# Mutating a minibinder against carbamoyl phosphate synthase

A lysine projects from a helix on the glutamine amidotransferase domain of the carbamoyl phosphate synthase small chain from Caldanaerobacter subterraneus subsp. tengcongensis. Our 64-residue minibinder surrounds it, with greasy side chains along its stem and two aspartates at its charged tip. Nearby, the binder's first strand pairs with a target strand.

Target sequence: KLAFIDLGTKKGILKMLNSVGFDIYVFPYNASYDDVMQINPDAIFLSNGPGDPKDAVDAIELTKHFIGMKPVLGICLGHQIIALALGCNTVKMKFGHRGANQPVKDLLTNKDYITSQNHGYAVEEESIDKDKITVTHINLNDGTVEGIMHKFLPVFSVQYHPEACPGPRDSTDIFDKFMDIVMVYKRR

Starting binder: QPIYLGPILEVQDAKDKKNNDVDVYFIKRNGEEKVVAVWRDENGLIVKQELFKPEELDKKLKLQ

Computed backbone of the complex, before any changes:
């Protein structure tokens, strides 16, 4: 069971999560911990959406409750919310990243992707506690953080839209990685 | 209450009678084809959701 927190999701995210095997339960942006726990989820997902991630106070508090309890993944706005829940900061970008031609490097695999992005806020790298959080992805044009993961907990996120990339399967591998991690944690 | 989607067969963009955006999910639930329709506001947040049979889709879009 996946608790999907809908912050203004694109349909492609839901289709992709379903295609890798998730049984999806969609919750509104202001869902409480107790609301979500009624389905006893195996994992939490935070979607894309518009606006300043700091205004998503309900989603930030929800994410804090689930960090350390269940696997957590987020995309775009969800990535920024997860970063805030982990104690990082976000900043408003002057122009943002907008288009289907944004180059991203996965620092763990050393692979490059051409990605689709549409965001005006970013996670501030200087606010990241490198003892607990690894930067996994960067934008090759300007070095902006494009992905993070917790070193010890199954919590990770990406800024770009992996579901919208028409390229090779490896640009969508984050959904497969999430399912694999969830299956490990479910068996515990 | 959360929206349970089940296996997704197809996704579509649609408009209702008032030209509001509607996300349409064609799903399979217990061996039957169903539709989950999700109406969203200008910020993309869910304002309404409905589960019905595929043949009812055009009717449901005209009621809104």

Every structure and binding effect here comes from computation, not experiment. Each step mutates the current lead, the best design so far.

## Step 1: Q12->F, V24->Y, Y25->W

If we introduce these mutations, we see weaker predicted binding and no reliable pose. Binder Y25 lies against the target's K11, that central lysine, and L14, while binder Q12 and V24 only graze K11. Three larger side chains may crowd the region, but that is a guess. We keep the starting design.

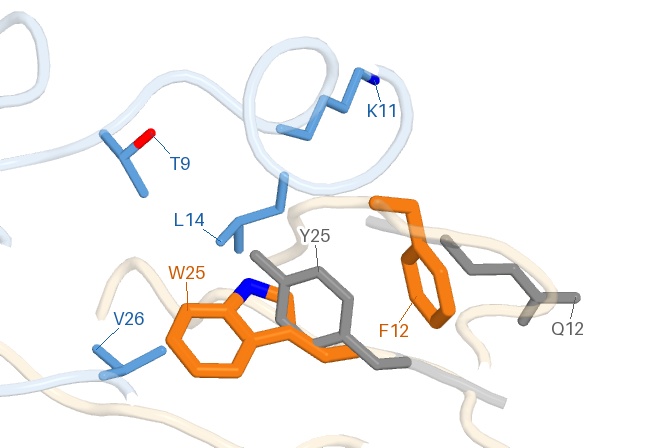
Y25->W and Q12->F near target K11 and L14, with old side chains in gray, new ones in orange and target residues in blue. Throughout, dashed lines are the polar contacts of just the one model drawn; the discussion ignores those that don't recur across predictions.

## Step 2: Q12->A, L45->H

This variant is predicted to associate more readily and becomes the current lead. In a binder loop, H45 keeps leucine's contact with target Y29, a plausible partner for its ring, but leaves L7. Strand position 12 remains peripheral. Elsewhere, binder I8 gains target K15 and binder R40 gains G8, which may explain the improvement.

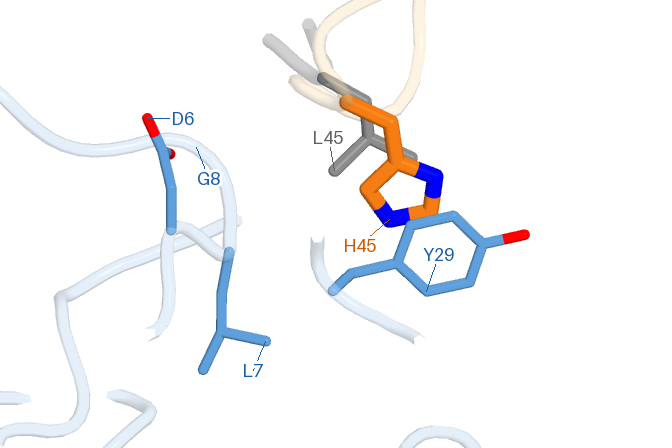
L45->H beside target L7 and Y29.

## Step 3: Y4->F, D13->P, Y25->K

Following these mutations, the binder is expected to hold much less tightly, and its pose is uncertain. Binder Y4 normally rests on target D23 and Y25, and binder D13 forms a salt bridge with K11. Proline removes that charge and suits strands poorly, while lysine at binder position 25 would put like charges together. Either could hurt.

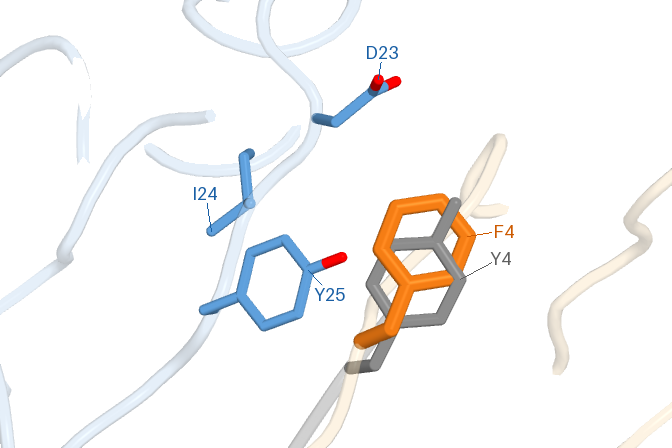
Y4->F beside target D23 and Y25.

## Step 4: Y4->L, P7->K, E33->D

Here's what this trio does: it leaves predicted affinity about unchanged, so the current lead stays. Binder L4 still touches target Y25 but loses D23, suggesting that an aromatic ring is optional here. Loop position 7 only brushes target N18, and position 33 has no lasting contact either way. Binder R40 also slips off target G8.

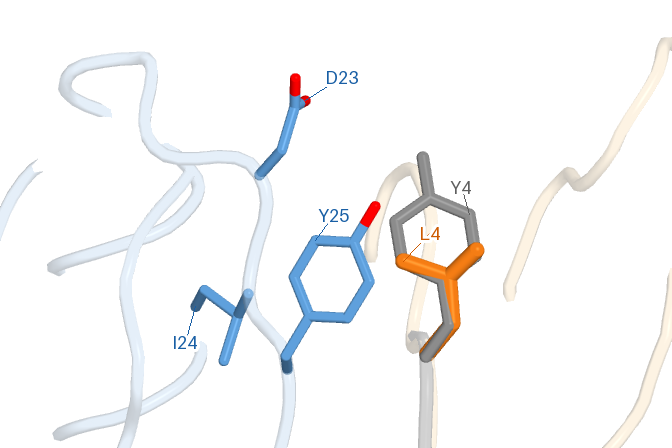
Y4->L beside target D23 and Y25.

## Step 5: P7->K, Y25->F, G44->E

With these mutations we see tighter predicted binding, and all three carry forward. Binder F25 preserves the packing against target K11 and L14, so the hydroxyl seems dispensable in this greasy spot. In a binder loop, E44 rests on target P50, which glycine hardly reached. K7 remains peripheral. The credit cannot be assigned to one mutation.

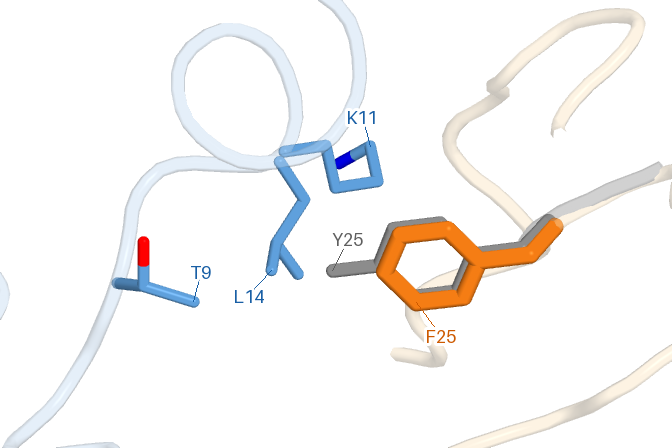
Y25->F beside target K11 and L14.

## Step 6: K7->Q, R40->L

This variant is predicted to associate far less readily than the current lead. Binder R40 reaches from the fourth strand to form a salt bridge with target D6 and lie against G8. Leucine, shorter and uncharged, does neither. Since position 7 just skims target N18 before and after, losing arginine is the likelier cause.

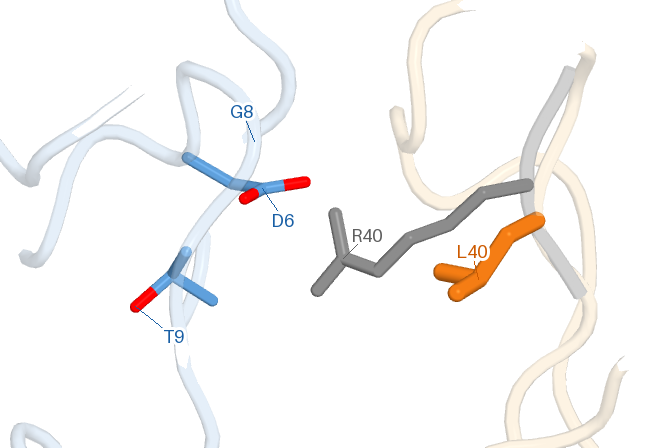
R40->L near target D6 and G8.

## Step 7: D13->Q, R40->I, I46->M

Following this set, modelled binding is much weaker. Binder Q13 loses the salt bridge to target K11, and I40 loses the one to D6. M46 trades side-chain packing on target D6 for a backbone hydrogen bond to it and contact with K11. Binder H45 gains L7 as E44 loses P50. The new contacts apparently cannot replace two charge pairs.

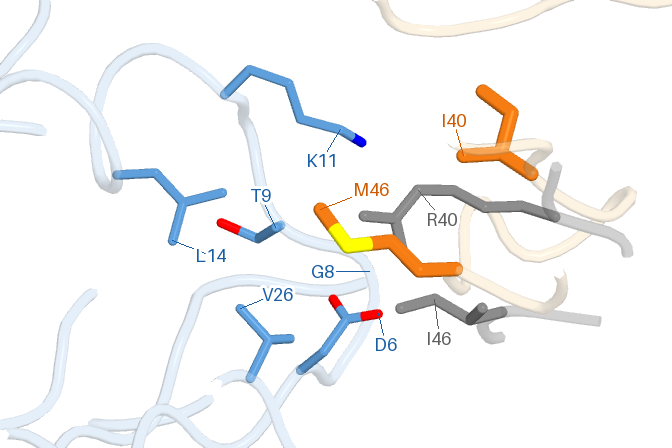
I46->M and R40->I near target D6, G8 and K11.

## Step 8: V11->A, A12->V, D13->E

These second-strand mutations lower predicted affinity. Binder V11 spans target K11 and K15, whereas alanine reaches only K11. E13 keeps the salt bridge, V12 stays marginal, and binder R40 loses target G8. Reduced cover over the lysine stems may contribute.

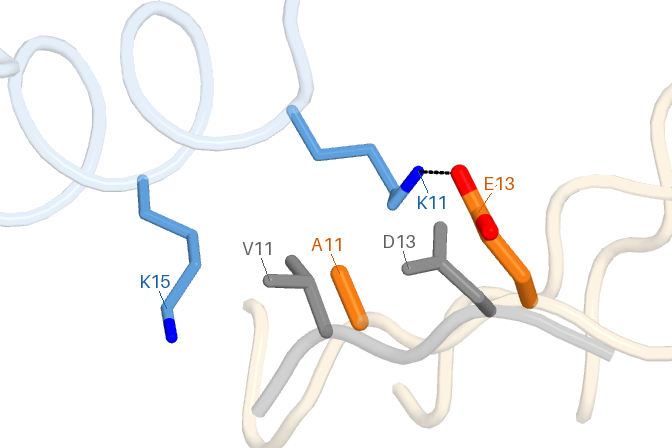
V11->A and D13->E beside target K11 and K15.

## Step 9: I3->V, G6->L, A12->R

If we make these changes, we see much looser predicted binding, with no trustworthy pose. In the current lead, binder I3 and G6 hydrogen-bond through their backbones to target V26 and N18. Leucine might distort the loop at position 6, or arginine might repel target K11, but neither idea can be checked without a pose.

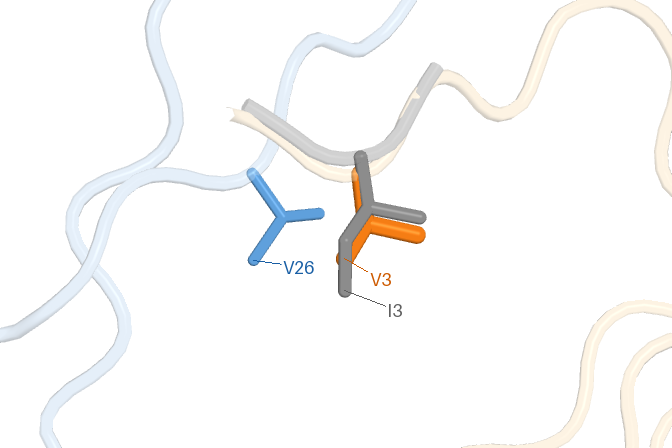
I3->V beside target V26.

## Step 10: E10->D, A12->L, I46->F

This variant is expected to associate far less readily. Binder D10 retains glutamate's salt bridge to target K15, and L12 hardly touches the target. F46 adds a backbone hydrogen bond to target D6 and extends to T9, L14 and V26, while H45 gains L7.

However, binder R40 abandons target D6 and G8 for the T9 backbone, and E44 leaves P50. The bulky ring may win its contacts by displacing a more valuable one.

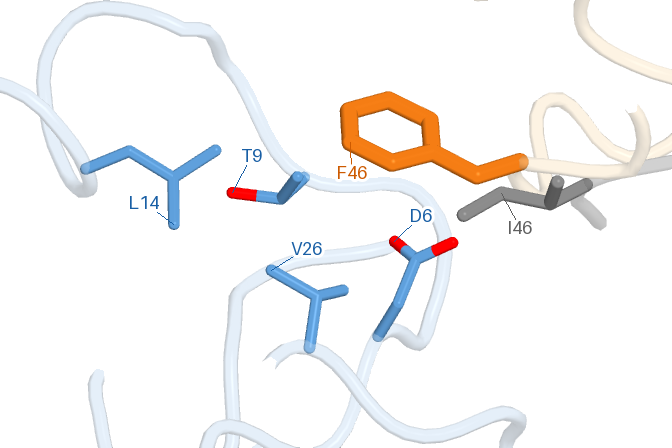
I46->F among target D6, T9, L14 and V26.

## Step 11: V11->I, A12->K

Following this pair, the binder is predicted to hold less tightly. Binder I11 covers the same two lysines as valine, and K12 makes no stable contact. Binder L5 gains target I24, but E10 loses its salt bridge to K15 and R40 loses G8. Extra bulk or positive charge may unsettle the strand facing those lysines.

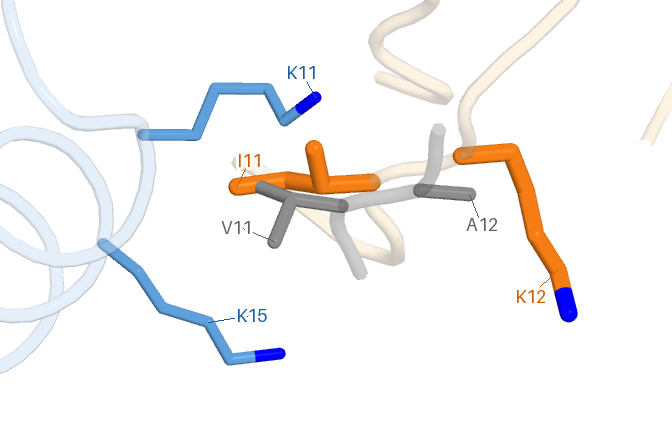
V11->I and A12->K near target K11 and K15.

## Step 12: I8->T, V24->T

Here the two threonines reduce predicted affinity. From its loop, binder I8 nestles against target L14, K15 and N18 and makes a backbone hydrogen bond to N18. Smaller, polar T8 merely grazes N18, which probably explains the drop, as position 24 stays marginal. Binder L5 again gains target I24, and R40 loses G8.

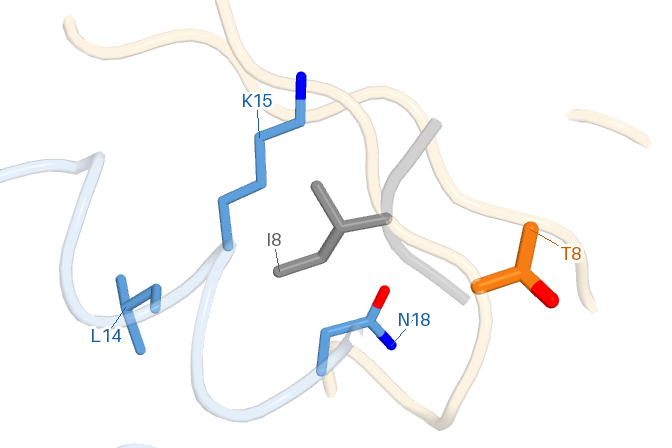
I8->T beside target L14, K15 and N18.

## Step 13: K7->Y, R40->N, N43->Y

With these mutations we see far weaker predicted binding. Binder N40 loses both target D6 and G8, although E44 picks up G8. Y7 only brushes target N18, and Y43 gives up a faint touch on P50. Polarity alone seems no substitute for arginine's reach and charge.

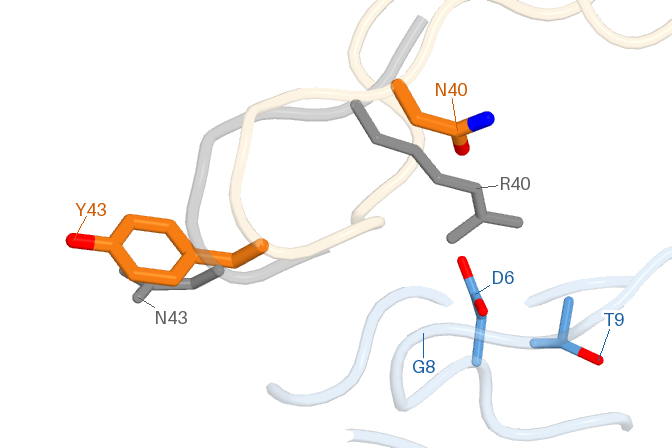
R40->N and N43->Y, with target D6, G8 and T9.

## Step 14: K7->F, D13->E, F25->Y

This variant is predicted to associate much less readily than the current lead. Binder E13 still pairs with target K11, Y25 still packs against K11 and L14, and F7 remains peripheral. Only binder R40's contact with target G8 disappears, a loss tolerated in step 4. The contacts do not explain so large a drop.

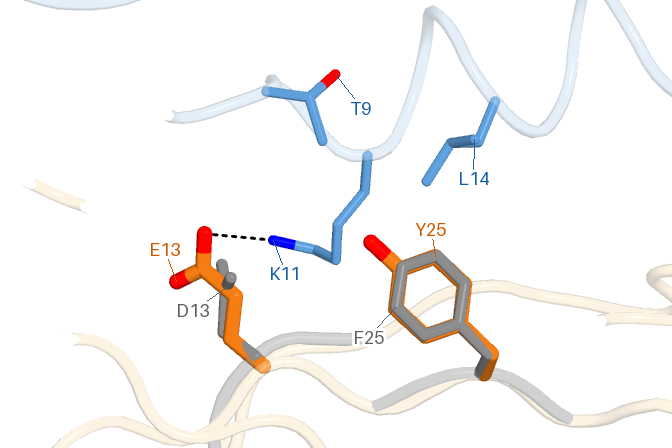
F25->Y and D13->E beside target K11 and L14.

## Step 15: G6->P, E10->D, Q49->H

Following these mutations, predicted binding tightens, and we keep all three. Binder P6 preserves the backbone hydrogen bond to target N18, and D10 the salt bridge to K15. Position 49 stays out of the interface, and binder V11 loses K15. No new contact explains the gain, though proline may stiffen the loop in a useful shape.

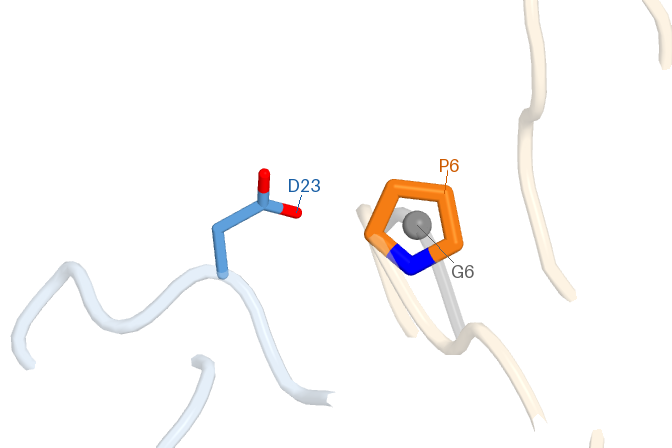
G6->P with target D23.

## What this target wants

The best design carries Q12->A, L45->H, P7->K, Y25->F, G44->E, G6->P, E10->D and Q49->H. It has a confidently modelled interface and is predicted to bind far better than the start.

Final binder: QPIYLPKILDVADAKDKKNNDVDVFFIKRNGEEKVVAVWRDENEHIVKHELFKPEELDKKLKLQ

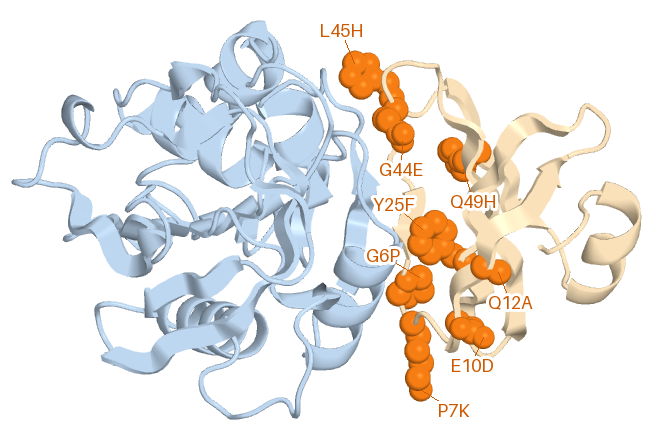
The final complex, with the target in pale blue, the binder in pale orange and mutated side chains as orange spheres.

The predictions favor complementary charges: binder D13 and D23 for target K11, an acid at position 10 for K15, and R40 for D6. Every variant that replaces R40 or breaks its salt bridge fares far worse.

They also favor hydrophobic cover on the target helix from binder L5, I8, V11 and F25. Backbone hydrogen bonds anchor binder I3 and L5 to target V26 and I24, and binder P6 and I8 to N18. At the edges, binder P2 and Y4 rest on the target strand, while E44, H45 and I46 meet target P50, Y29 and D6.

The modelled results argue against a small polar residue at binder position 8, removing the charge at 13, or enlarging A12 or I46. Because mutations come in groups, these preferences are inferences, with the arginine at position 40 the best supported.